User: The target is an RES family NAD+ phosphorylase: MRLWRLTRAPFAAAAFDGTGAARGGARWNSRGVHVAYGSSSRALAILEVLVHVTRENAPGDYVFIEAEVPDDAIDRLDAAQLPAGWRTEPPPPSLRAVGDEWVRTNRSLALRVPSAVVPEECNVLVNPRHARFAELRIQGSPQPMILDPRLLERIG

The starting binder is a nanobody: QVQLQESGGGLVMTGGSLRLSCAVSGRTFLLGTVAWFRQAPGKEREFVSGMNVIEEKTYSADSVKDRFTISRDKTKNTVYLQMNSLKPEDTAVYYCAAKHLKDDDDEYDEKTYNYWGQGTQVTVSS

Where do they meet?

Reply: The structures and binding effects discussed here are all computed, and none is measured. Numbering runs sequentially along each chain, not by an antibody scheme.

The site spans target residues D75 to P83 and P93 to L111, mixing helices, strands and loops. From the binder's CDR1, R27 forms a salt bridge with target D75, T28 hydrogen-bonds to target E101, F29 nestles among target L77, V98, W102 and L111, and L30 rests against target Q81. CDR2, CDR3 and the framework add further contacts.

User: Is T28L+L30Q, in CDR1, a gain or a loss for binding?

Reply: A large predicted loss, with no reliable placement on the target. Leucine cannot make binder T28's hydrogen bond to target E101, and glutamine puts a polar group where binder L30 meets target Q81. Either mutation could be responsible.

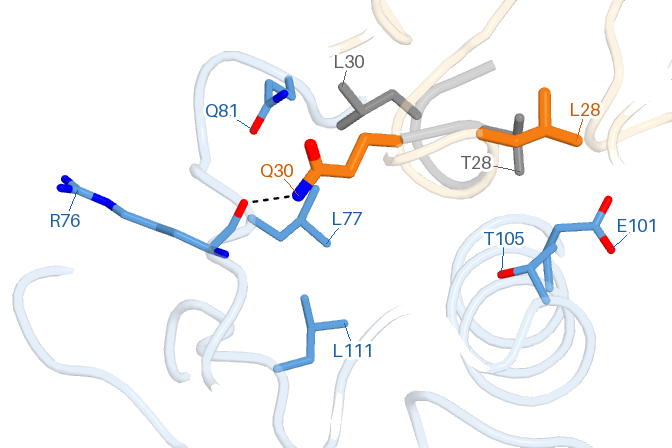
T28L+L30Q near target L77, Q81 and E101, with old side chains in gray, new ones in orange and target residues in blue. These views use one predicted model apiece and draw its polar contacts as dashes; some don't hold up in repeat predictions, and the text doesn't count them.

User: Explain what L30H+L101T does to binding.

Reply: It is predicted to impair binding severely, and no convincing complex emerges. Binder L30 lies against target Q81, while L101, in CDR3, grazes target P83 and V98. Both replacements are more polar, which may weaken these contacts, but their effects cannot be separated.

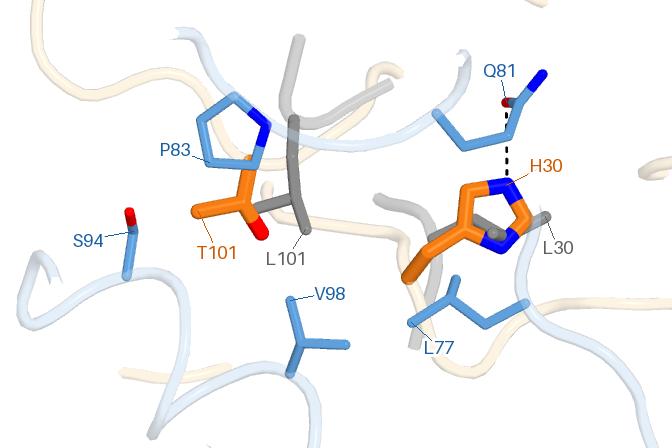
L30H+L101T with target L77, Q81, P83, S94 and V98.

User: If V53L+K57T were made in CDR2, would binding suffer?

Reply: No, predicted binding improves, and this candidate becomes the parent, the design that new mutations build on. Neither position keeps contact with the target before or after, but neighbouring binder I54 gains a contact with target P93. The pair may reshape the loop slightly.

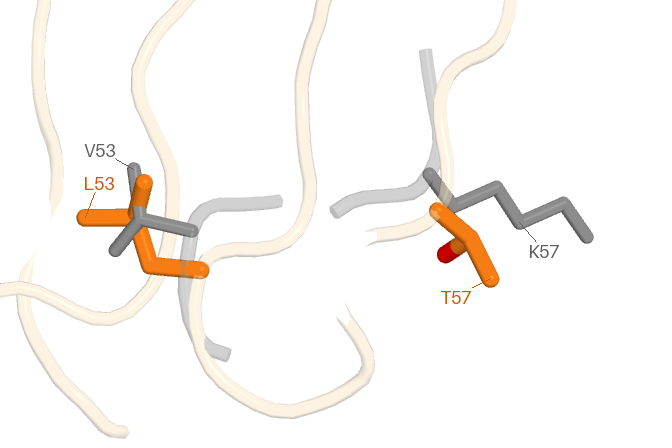
V53L+K57T, with no target residue close enough to draw.

User: Does L101A give better affinity than the parent has?

Reply: No, far poorer predicted affinity, with no dependable binding pose. Binder L101 only brushes target Q81, L82, P83, S94 and V98, yet shortening it is enough to do the damage. Its hydrophobic bulk probably matters more than those light contacts suggest.

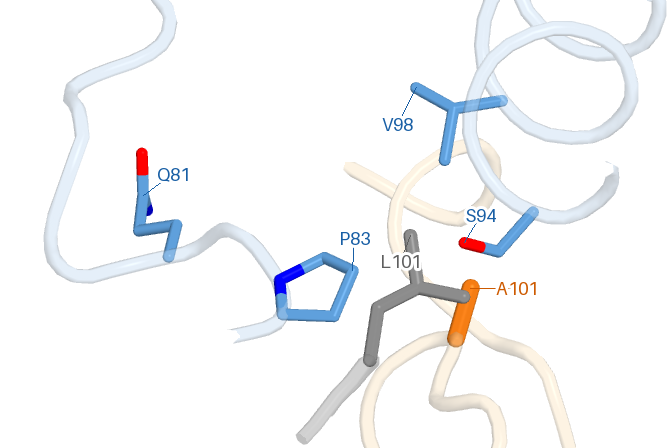
L101A with target Q81, P83, S94 and V98.

User: Does I54L+K102M favour binding or disfavour it?

Reply: The prediction strongly disfavours it, leaving the pose uncertain. Binder I54 fits against target P93, S94 and A97, and leucine's different branching may spoil that fit. Binder K102, which skims target A80 and P83, also loses its charge, so the cause is unresolved.

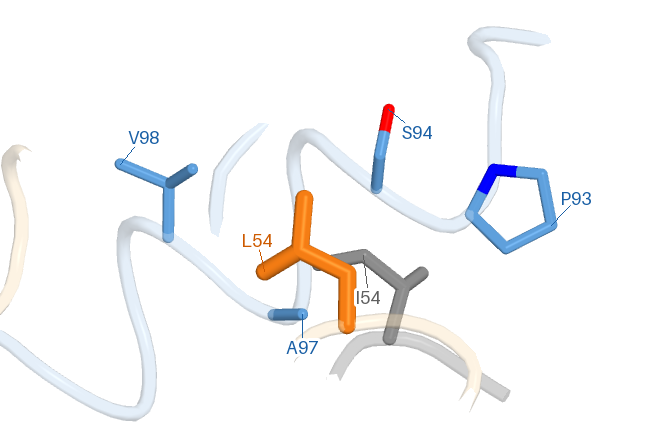
I54L with target P93, S94, A97 and V98.

User: What is the expected outcome of L30R+D103G?

Reply: Binding is likely much impaired, and the complex is poorly defined. Arginine brings length and charge to binder L30's contact with target Q81. Glycine removes the side chain of binder D103, a CDR3 residue that touches target P83 and hydrogen-bonds to the backbone of target A84.

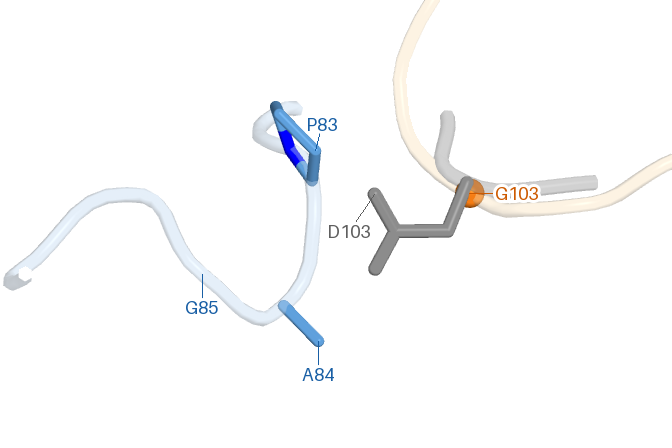
D103G, with the variant laid onto the earlier design's pose, beside target P83, A84 and G85.

User: Is D105G, in CDR3, a gain or a loss?

Reply: A predicted gain, and it joins the parent. Binder position 105 has no lasting target contact either way, but the loop's contacts shift. Binder L101 settles against target P83 and K102 against target L82, while binder D103 lets go of target P83 and A84. Glycine's flexibility may permit this rearrangement, and D103's contacts appear dispensable.

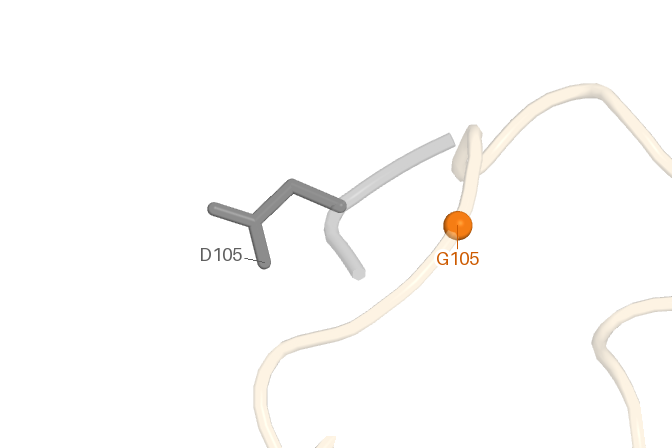
D105G, with the old binder laid onto the new pose and no target residue close enough to draw.

User: What does L101A do in this new parent?

Reply: It again impairs predicted binding severely. Binder L101 now lies against target P83 and V98, whereas alanine only grazes P83. Binder K102 picks up a contact with target A80, but that does not compensate. Position 101 seems to need enough length to span the patch.

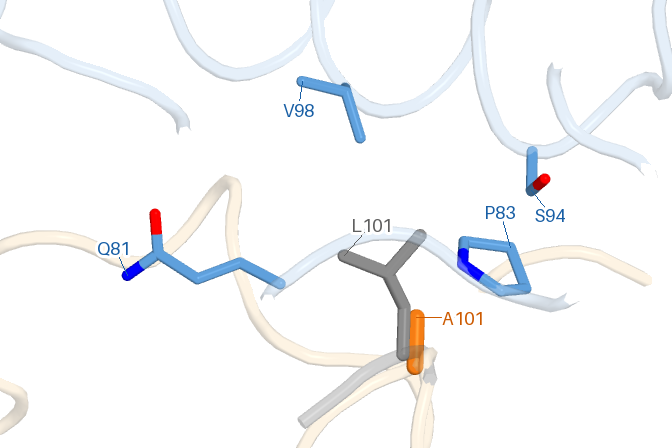
L101A with target Q81, P83, S94 and V98.

User: Would binding suffer with G26Y, in CDR1?

Reply: Yes, predicted binding suffers badly, and the binder finds no clear placement. Binder G26 only brushes target R107. Tyrosine may crowd that spot, or the loop may need a backbone shape that glycine allows.

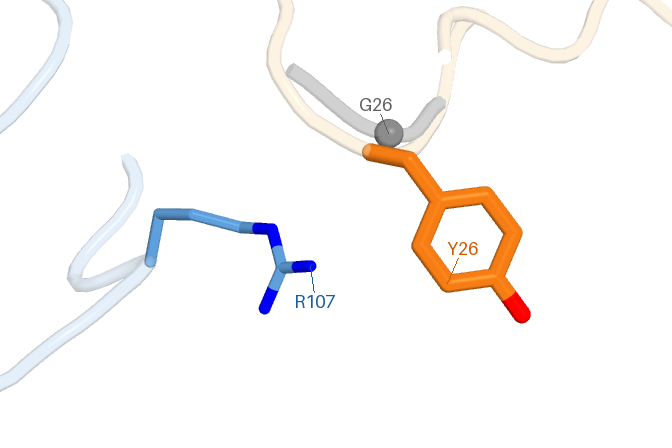
G26Y beside target R107.

User: Does G26H+L30F give better affinity than the parent has?

Reply: No, much poorer predicted affinity, without a trustworthy pose. Histidine again adds bulk near target R107, and phenylalanine replaces binder L30 against target Q81. The loss of glycine alone might explain this, so it says little about an aromatic ring at position 30.

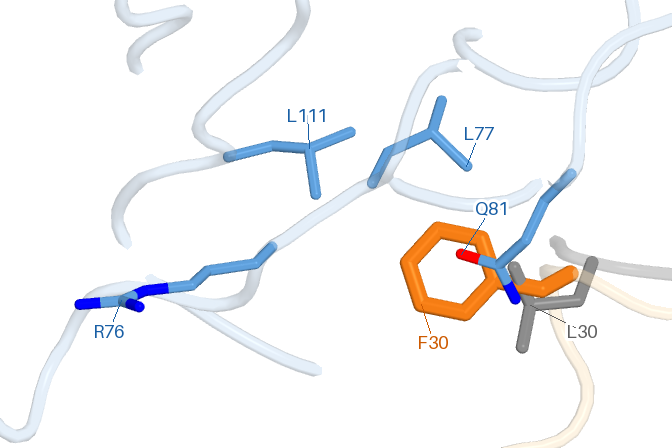
L30F with target R76, L77, Q81 and L111.

User: Does G26D+R27K favour binding or disfavour it?

Reply: It heavily disfavours modelled binding, and no settled complex results. Aspartate could in principle pair with target R107, but it costs the binder its glycine. Lysine keeps binder R27's charge but lacks the guanidinium group suited to engaging both target D75 and the backbone of target R76.

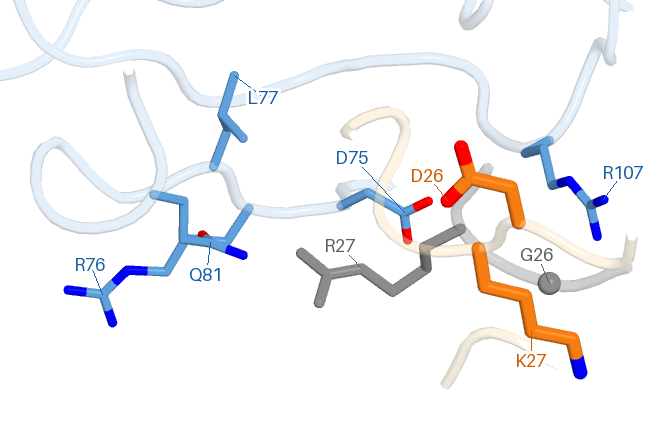
G26D+R27K with target D75, R76 and R107.

User: What is the expected outcome of R27K+K102R?

Reply: Likely impaired relative to the parent, though the binder still finds a pose. Binder K27 loses both the salt bridge to target D75 and the hydrogen bond to target R76, leaning on target R107 instead. Binder R102 trades contacts with target Q81 and L82 for a hydrogen bond to the backbone of target A80. Binder L30 gains target L77, while binder L101 loses target P83. Preserving charge does not preserve the contacts.

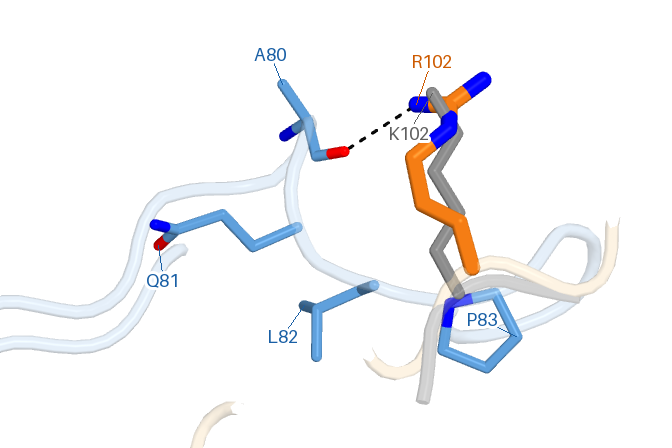
K102R with target A80, Q81, L82 and P83.

User: Is R27D+F29L a gain or a loss?

Reply: A large predicted loss, with no credible pose. Aspartate puts a negative charge where binder R27 pairs with the acidic target D75. Leucine also removes binder F29's ring from its pocket around target L77, V98, W102 and L111. Both could plausibly hurt.

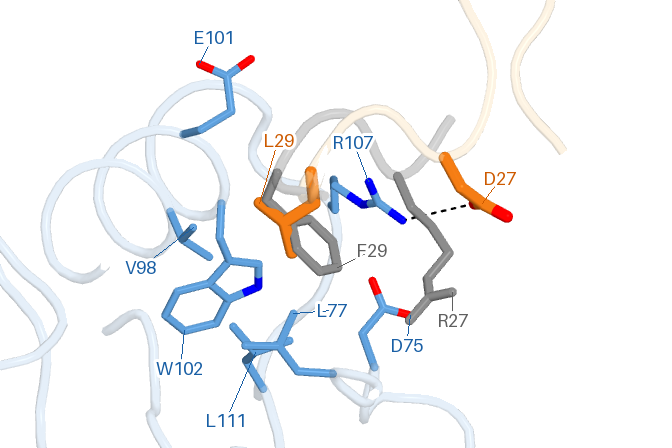
R27D+F29L with target D75, L77, V98, W102 and L111.

User: Explain what F29L+K102R does.

Reply: It sharply impairs predicted binding, and the placement becomes unreliable. Leucine probably underfills binder F29's pocket, while arginine alters binder K102's contact with target Q81 and L82. K102R allows a pose when paired with R27K, which points toward F29L without isolating it.

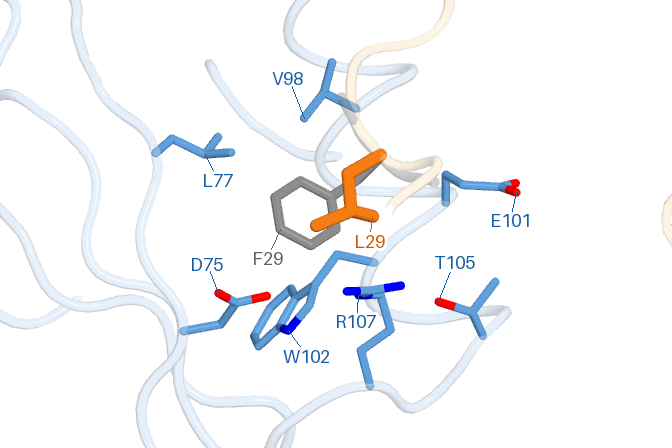
F29L with target L77, V98, E101, W102 and R107.

User: Would binding suffer with L30G+E56G?

Reply: Yes, greatly, according to the prediction, which yields no firm pose. Glycine strips away binder L30's contact with target Q81. Binder E56, in CDR2, has no persistent target contact, but a second glycine could loosen that loop too.

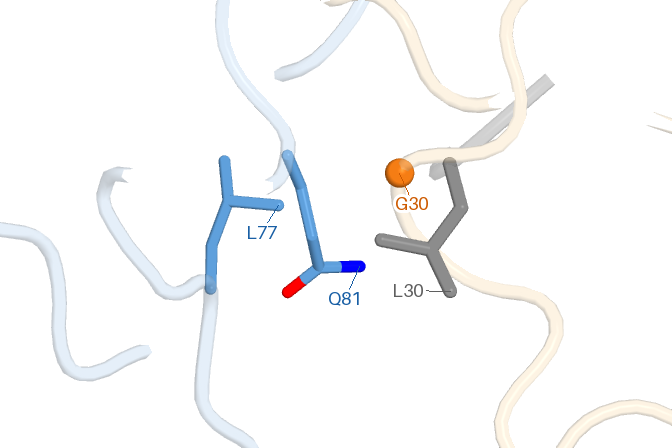
L30G with target L77 and Q81.

User: Does T28E give better affinity than the parent has?

Reply: No, far poorer predicted affinity. Binder T28's hydrogen bond to target E101 disappears, and the glutamate lies against target T105, perhaps repelled by E101. Binder F29 also loses target D75 and V98, and binder L30 loses target Q81. Like the earlier leucine, glutamate lacks the hydroxyl that seems to hold this loop in place.

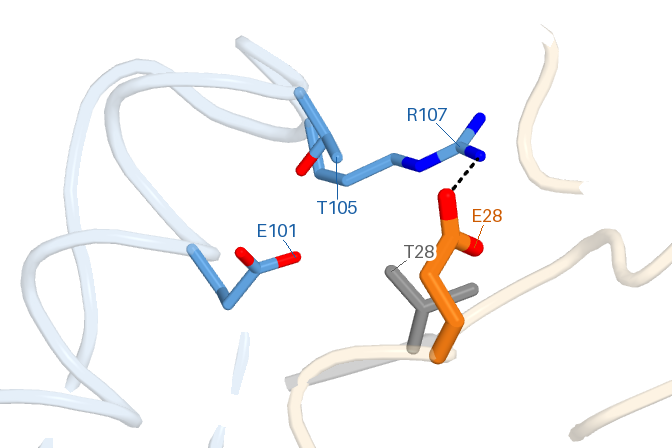
T28E with target E101, T105 and R107.

User: Does L101M+E110P, in CDR3, favour binding or disfavour it?

Reply: The prediction favours it, so both mutations are kept. Binder M101 retains leucine's contacts with target P83 and V98, consistent with a need for a long hydrophobic side chain. Binder position 110 has no regular target contact before or after, though proline may stiffen the loop. The contacts do not explain the gain or show which mutation supplies it.

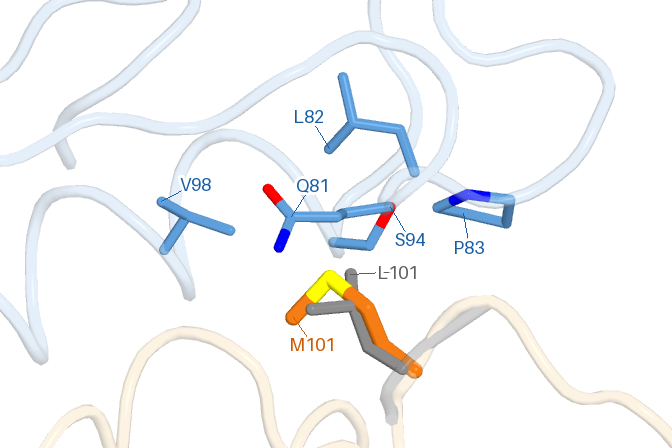
L101M with target Q81, L82, P83, S94 and V98.

User: Which design is best overall?

Reply: The one carrying V53L+K57T+L101M+D105G+E110P. Its predicted binding is far better than that of the starting binder, and its interface is modelled with confidence.

Its sequence is: QVQLQESGGGLVMTGGSLRLSCAVSGRTFLLGTVAWFRQAPGKEREFVSGMNLIEETTYSADSVKDRFTISRDKTKNTVYLQMNSLKPEDTAVYYCAAKHMKDDGDEYDPKTYNYWGQGTQVTVSS

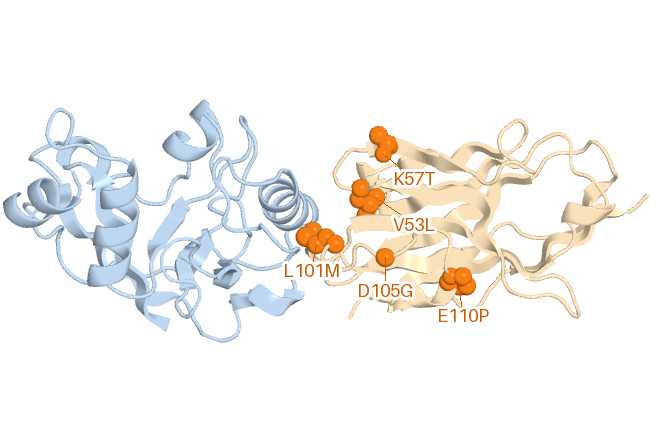
The whole final complex, with the target in pale blue, the binder in pale orange and side chains that differ from the start as orange spheres.

User: What does this target want from a binder?

Reply: The predictions favour keeping CDR1 intact: glycine at 26, arginine at 27 for target D75 and R76, threonine at 28 for target E101, phenylalanine at 29 for the pocket around target W102, and leucine at 30 against target Q81. Only positions 26 and 28 are changed alone, so the others are less certain.

They also favour a long hydrophobic side chain at binder 101, leucine or methionine, against target P83 and V98. Binder I54 against target P93 and S94, and binder K102 against target Q81 and L82, look worth keeping. In the framework, R72 pairs with target E101, and K74 and N77 hydrogen-bond to target R104, though none is varied.

The things to avoid are bulk at binder 26, an acid at 28 and a short side chain at 101, and probably also replacing R27 or shrinking F29. The predicted gains come from CDR2 and CDR3, mostly through mutations just off the interface that leave the CDR1 contacts in place.